Mutating a nanobody against a Bacillaceae helix-turn-helix protein

The target is a helix-turn-helix domain-containing protein from the Bacillaceae, and the sequence used here may be just one domain of it.

Target sequence: MSCKEEKLKQLGEKLKSLRKEKEVSLVEVGRSVDLSHNFLSEIERGKKEPSNNTLRLLSKYFDIDEDELFEIIDKVPLRAMELVEEHPELQKLLSQVKKKYGEDSNKINSVSQKIITMYQEFLDEED

The binder is a nanobody (VHH) of 113 residues, numbered sequentially along the chain rather than by an antibody scheme.

Starting nanobody: QVQLQESGGGLVQPGGSLRLSCAASGTISSTDLLGWYRQAPGKERELVASILGSTLPTYAESVEGRFTISRDNVKNTLYLQMNSLKPEDTAMYYCRDYNGKSWGQGTQVTVSS

The site has two parts. One is an acidic patch made of the target's D65, in a loop, and the helical residues D67, E68 and E71. The other is the C-terminal helix, where nonpolar I116 and L123 sit among polar residues such as Q113 and Q120, ahead of an acidic end at D124, E126 and D127. The starting nanobody meets the patch with CDR1, and the helix with CDR2, CDR3, L33 of CDR1 and some framework residues.

Nothing here was measured: all structures and outcomes are computed predictions. Each variant is built on and compared with the template, meaning the best design so far.

1. True or false: S50Y/T58Y would boost the binder's affinity for the target. Prediction: false; affinity drops sharply. In the template, S50 of CDR2 hydrogen bonds to the target's Q120, while T58 only grazes Q113, T117 and Q120. The variant cannot be placed on the target with confidence. Two large aromatic rings may be more than the space beside the helix can hold, though either alone could be responsible.

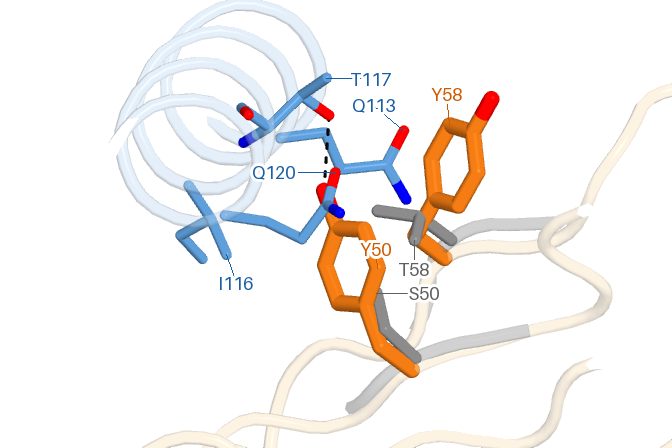
S50Y/T58Y beside the target's Q113, I116, T117 and Q120, with old side chains in gray, new ones in orange and target residues in blue. Each close-up shows one of several predicted models, with close polar atoms joined by dashes; the discussion ignores those that don't recur across predictions.

2. Is L56M/Y98D harmful or helpful? Prediction: very harmful, apparently. L56 in CDR2 rests against the target's I116, and Y98 in CDR3 lies on Q120 and L123. No reliable binding geometry emerges for the variant. Methionine stays nonpolar, but aspartate puts a negative charge beside a leucine and near the acidic D124, which makes Y98D the likelier culprit.

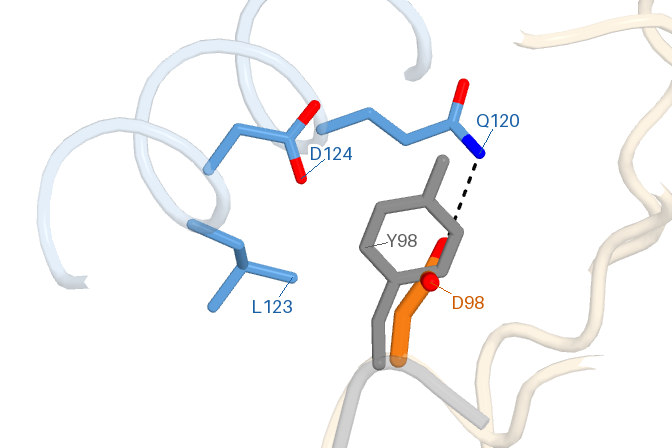
Y98D with the target's Q120, L123 and D124.

3. Is the S29R/L33V variant a stronger binder? Prediction: no, it's much weaker. Both positions are in CDR1, where S29 hydrogen bonds to and nestles against the target's D65, and L33 leans on Q120. The variant finds no convincing way to dock. Arginine suits an acidic patch in charge but may be too long here, and valine may fall short of the helix.

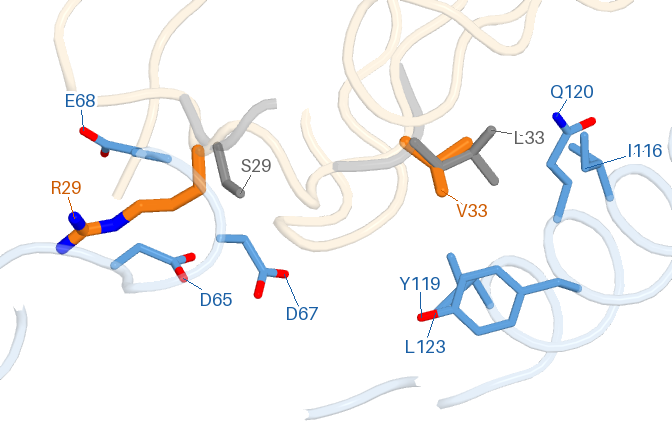
S29R/L33V with target residues including D65, D67, Q120 and L123.

4. True or false: T31K/L56D would raise affinity. Prediction: false; affinity falls a long way. T31 of CDR1 sits against the target's D67 and hydrogen bonds to it, while L56 covers I116. The modelled complex becomes too uncertain to read. A charged aspartate is a poor partner for isoleucine, so L56D could be hiding any benefit from bringing lysine near the acids.

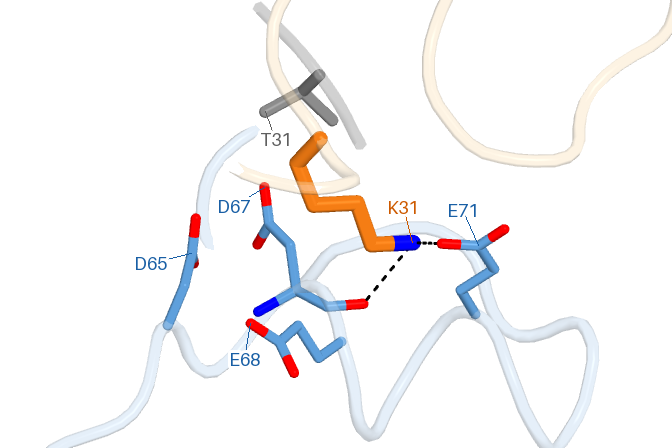
T31K with the target's D65, D67, E68 and E71.

5. Is T31S/Y98L harmful or helpful? Prediction: helpful, apparently. S31 keeps a hydroxyl, and with it threonine's hydrogen bond and close fit to the target's D67. L98 lies against Q120 and L123, as tyrosine did. The gains appear elsewhere: the binder's framework Y37 settles against D124, and in CDR3, N99 hydrogen bonds to Y119 and K101 forms a salt bridge with E126. Perhaps the smaller leucine lets CDR3 sit closer, but neither mutation is tested alone. This variant becomes the template.

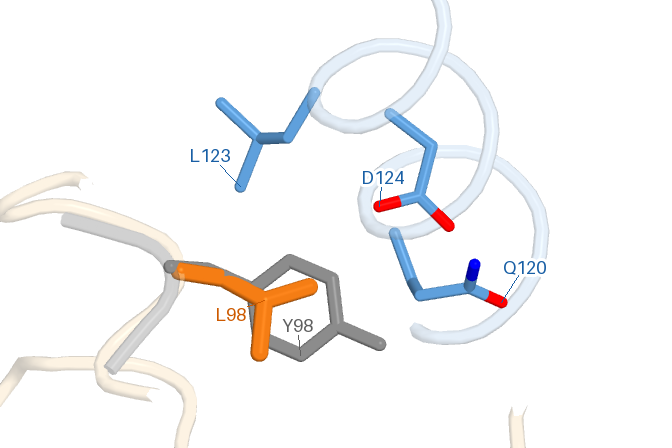
Y98L with the target's Q120, L123 and D124.

6. Does S30M/L98D make a stronger binder? Prediction: no, a far weaker one. S30 of CDR1 hydrogen bonds to the target's E71, and L98 covers Q120 and L123. Methionine has no hydroxyl to offer, aspartate removes a nonpolar surface, and the variant has no dependable placement. Aspartate at 98 also featured in variant 2, which suggests that this spot disfavors an acid, although both variants carry another mutation.

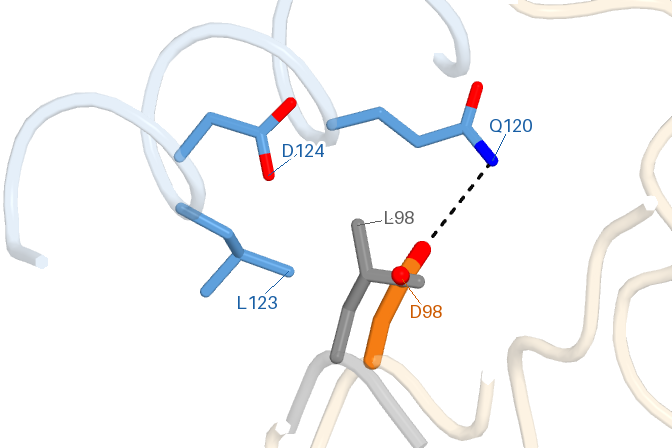
L98D with the target's Q120, L123 and D124.

7. True or false: S31D/L56W would strengthen binding. Prediction: false; affinity goes down steeply. The template's S31 hydrogen bonds to the target's D67, and L56 touches I116. How the variant would sit is unresolved. Aspartate facing aspartate should repel, and tryptophan, though nonpolar, may be too bulky for leucine's place.

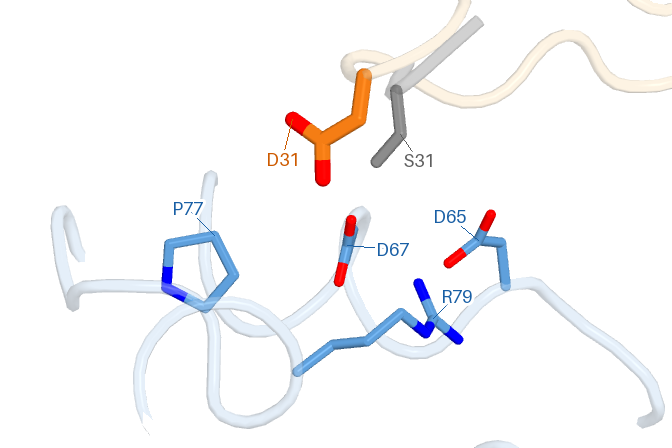
S31D, laid onto the earlier design's pose, with the target's D65, D67, P77 and R79.

8. Is L56V/P57I harmful or helpful? Prediction: strongly harmful, apparently. In CDR2, L56 meets the target's I116, and the backbone of P57 hydrogen bonds to Q113. Both replacements are nonpolar, yet no trustworthy complex forms. Valine shortens the reach toward I116, and losing proline's rigid ring may loosen the loop, so shape could matter here as much as hydrophobicity.

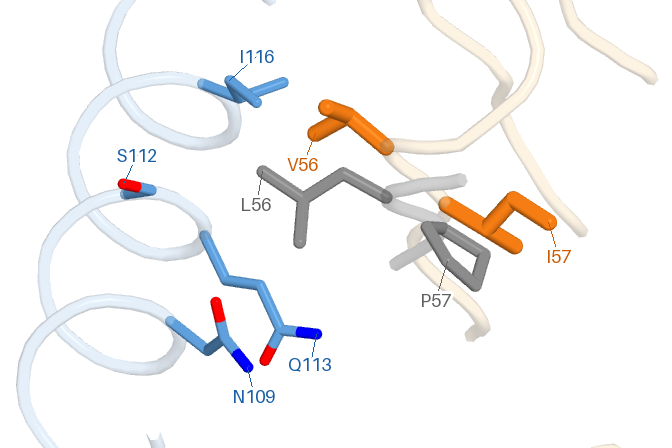
L56V/P57I with the target's N109, S112, Q113 and I116.

9. Is the D32N/R96K variant a stronger binder? Prediction: yes, much stronger. Position 32 in CDR1 makes no lasting target contact before or after. In CDR3, K96 keeps the salt bridges that R96 makes with the target's D124 and D127, and the binder's L33 gains a contact with L123. That modest change hardly explains so large a gain. Removing a negative charge near an acidic surface may help, or lysine may fit better, but the two effects can't be separated. This is the new template.

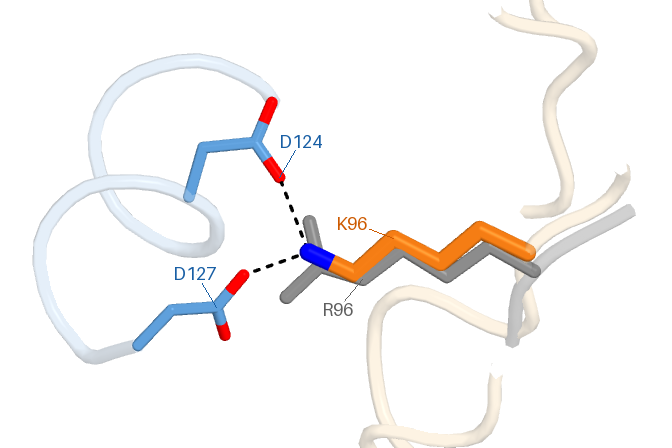
R96K with the target's D124 and D127.

10. True or false: L52I/S54R would boost affinity. Prediction: false; affinity stays about level. In CDR2, I52 rests on the target's I116 just as leucine does. S54 has no stable contact, and R54 only brushes E71, while the binder's L56 picks up a contact with N109. The swap at 52 seems tolerated, and the arginine forms no salt bridge despite its charge. The template is unchanged.

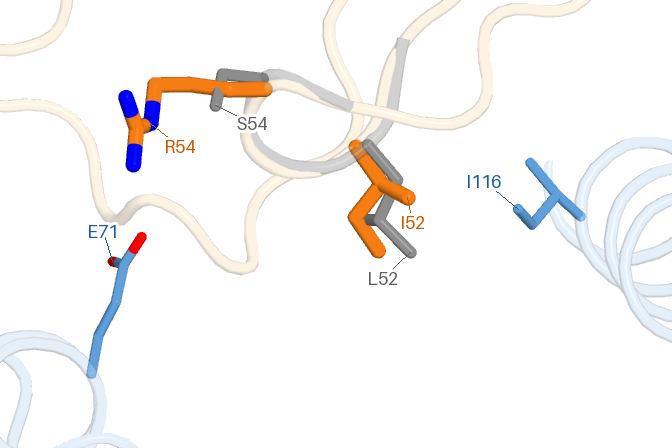
L52I/S54R with the target's E71 and I116.

11. Is L52I/P57T harmful or helpful? Prediction: harmful, apparently. I52 again touches the target's I116, and T57 retains proline's backbone hydrogen bond to Q113, so the contacts don't account for the decline. Since L52I appears tolerated in variant 10, suspicion falls on P57T. Proline may hold CDR2 in a useful shape that threonine supports less well.

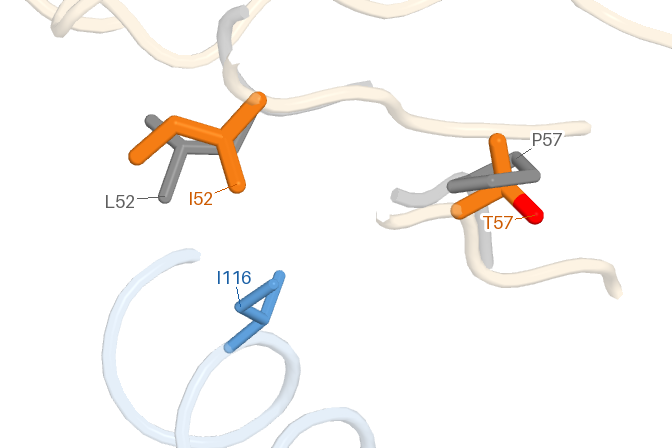
L52I/P57T with the target's I116.

12. Does S29M/L33N make a stronger binder? Prediction: no, it's a much weaker one. S29 hydrogen bonds to the target's D65, and in this template L33 lies against I116, Q120 and L123. The variant doesn't settle into a credible complex. Methionine gives up the hydroxyl and asparagine brings a polar amide to a largely nonpolar spot, so both parts of the site probably suffer.

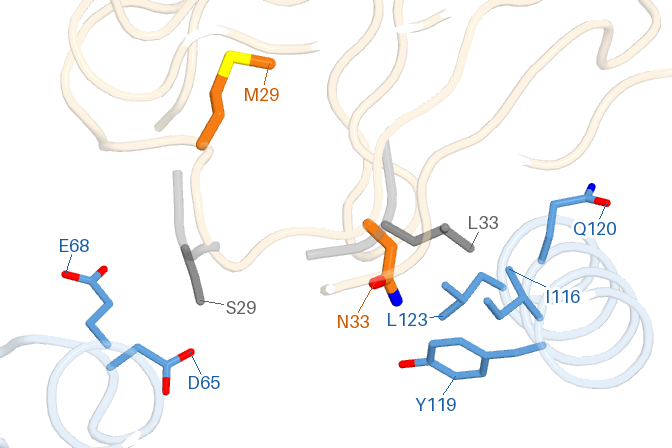
S29M/L33N, laid onto the earlier design's pose, with target residues including D65, I116, Q120 and L123.

13. True or false: S29H/K101F would improve affinity. Prediction: false; affinity falls heavily. Alongside the bond from S29 to the target's D65, the template has K101 forming salt bridges with E126 and D127 and a hydrogen bond to the backbone of L123. The variant's position on the target is uncertain. Phenylalanine can make none of lysine's polar interactions, and histidine may crowd D65.

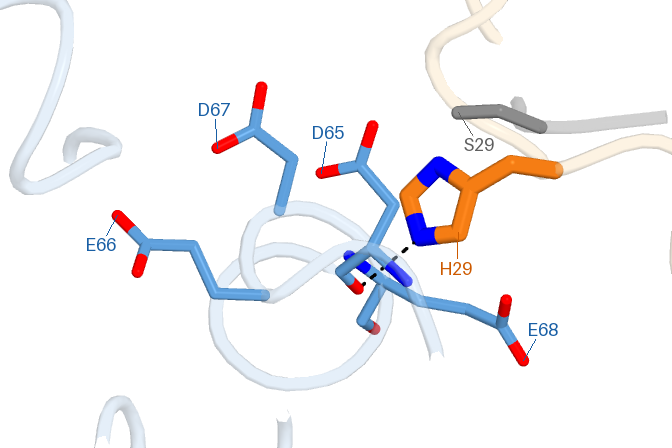
S29H with the target's D65, E66, D67 and E68.

14. Is S30A/P57L harmful or helpful? Prediction: very harmful, apparently. Without a hydroxyl, A30 loses the hydrogen bond to the target's E71, and the neighboring S29 no longer sits snugly against D65. L57 keeps the backbone hydrogen bond to Q113. The visible damage is in CDR1, but variant 11 warns that replacing proline may be costly even when that bond survives.

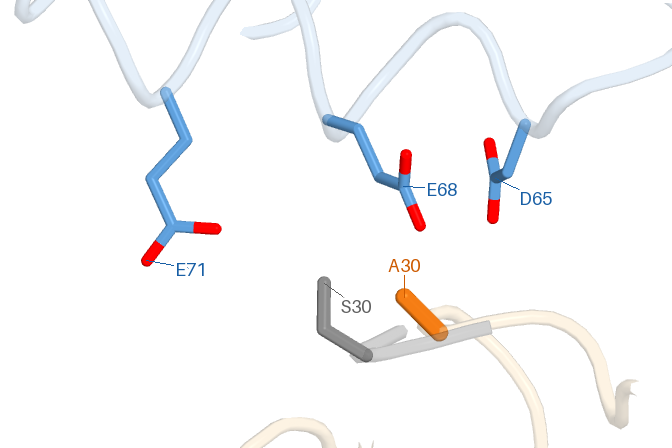
S30A with the target's D65, E68 and E71.

15. Is the S29G/L56D variant a stronger binder? Prediction: no, it's far weaker. Glycine removes the side chain that bonds to the target's D65, and aspartate replaces a leucine that in this template spans S112, Q113 and I116. No clear docking arrangement remains. As in variant 4, a charge beside I116 is a plausible cause, and a more flexible CDR1 may add to the loss.

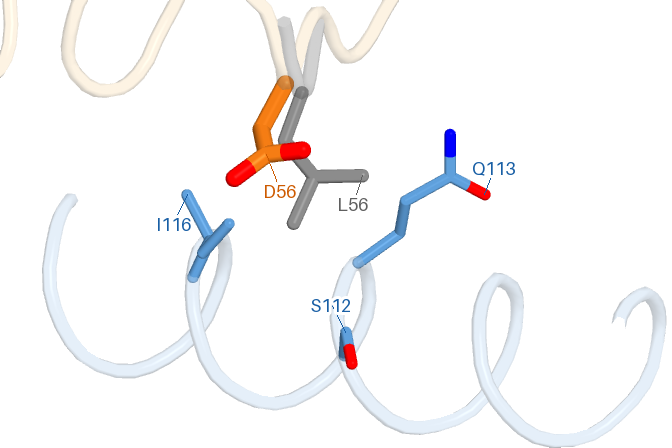
L56D, laid onto the earlier design's pose, with the target's S112, Q113 and I116.

16. True or false: L98P/N99S would boost affinity. Prediction: false; affinity drops a great deal. In CDR3, L98 covers the target's Q120 and L123, and N99 hydrogen bonds to Y119. The variant yields no believable bound structure. Proline could distort the loop while offering less nonpolar surface, and serine may be too short to reach Y119.

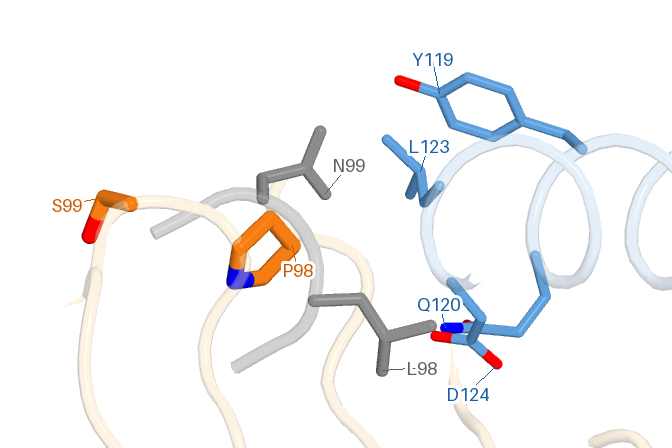
L98P/N99S with the target's Y119, Q120, L123 and D124.

The best design overall is variant 9, which carries T31S/D32N/R96K/Y98L. It is predicted to bind far better than the starting nanobody, with moderate confidence in the modelled interface.

Final nanobody: QVQLQESGGGLVQPGGSLRLSCAASGTISSSNLLGWYRQAPGKERELVASILGSTLPTYAESVEGRFTISRDNVKNTLYLQMNSLKPEDTAMYYCKDLNGKSWGQGTQVTVSS

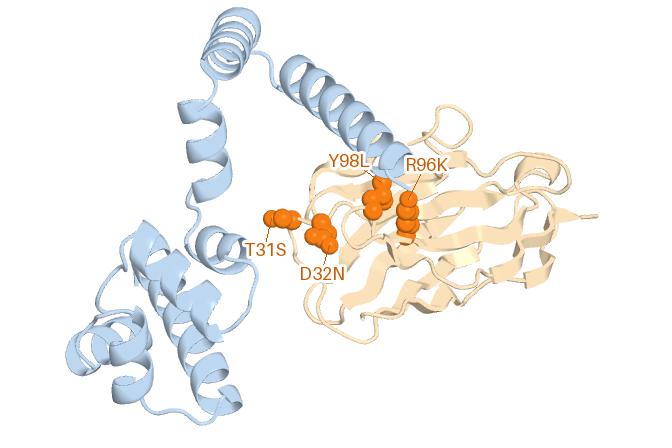
The whole final complex, with the target in pale blue, the binder in pale orange and the side chains that differ from the start as orange spheres.

So what does this target want? Because the mutations come in pairs, the lessons for single positions are inferences. At the acidic patch, the predictions favor small hydroxyl side chains: binder S29, S30 and S31, hydrogen bonding to the target's D65, E71 and D67. Next door, neutral N32 belongs to the best design, though it makes no steady contact.

Along the helix, they favor medium-sized nonpolar side chains. The binder's L33, L52 and L56 gather around I116, while L33 and L98 cover Q120 and L123, and framework L47 also meets Q120. Isoleucine seems acceptable at 52, and proline is preferred at 57, whose backbone bonds to Q113. Toward the helix's end, they favor positive charges and hydrogen bonding partners: K96 for D124 and D127, K101 for E126 and D127, Y37 for D124 and N99 for Y119.

The predictions argue against aspartate at binder positions 31, 56 and 98, large aromatics in CDR2, and replacing S29, S30, L33, L56 or P57. Nor do they reward positive charge everywhere on this acidic site: variants placing arginine or lysine at 29, 31 or 54 bring no predicted gain.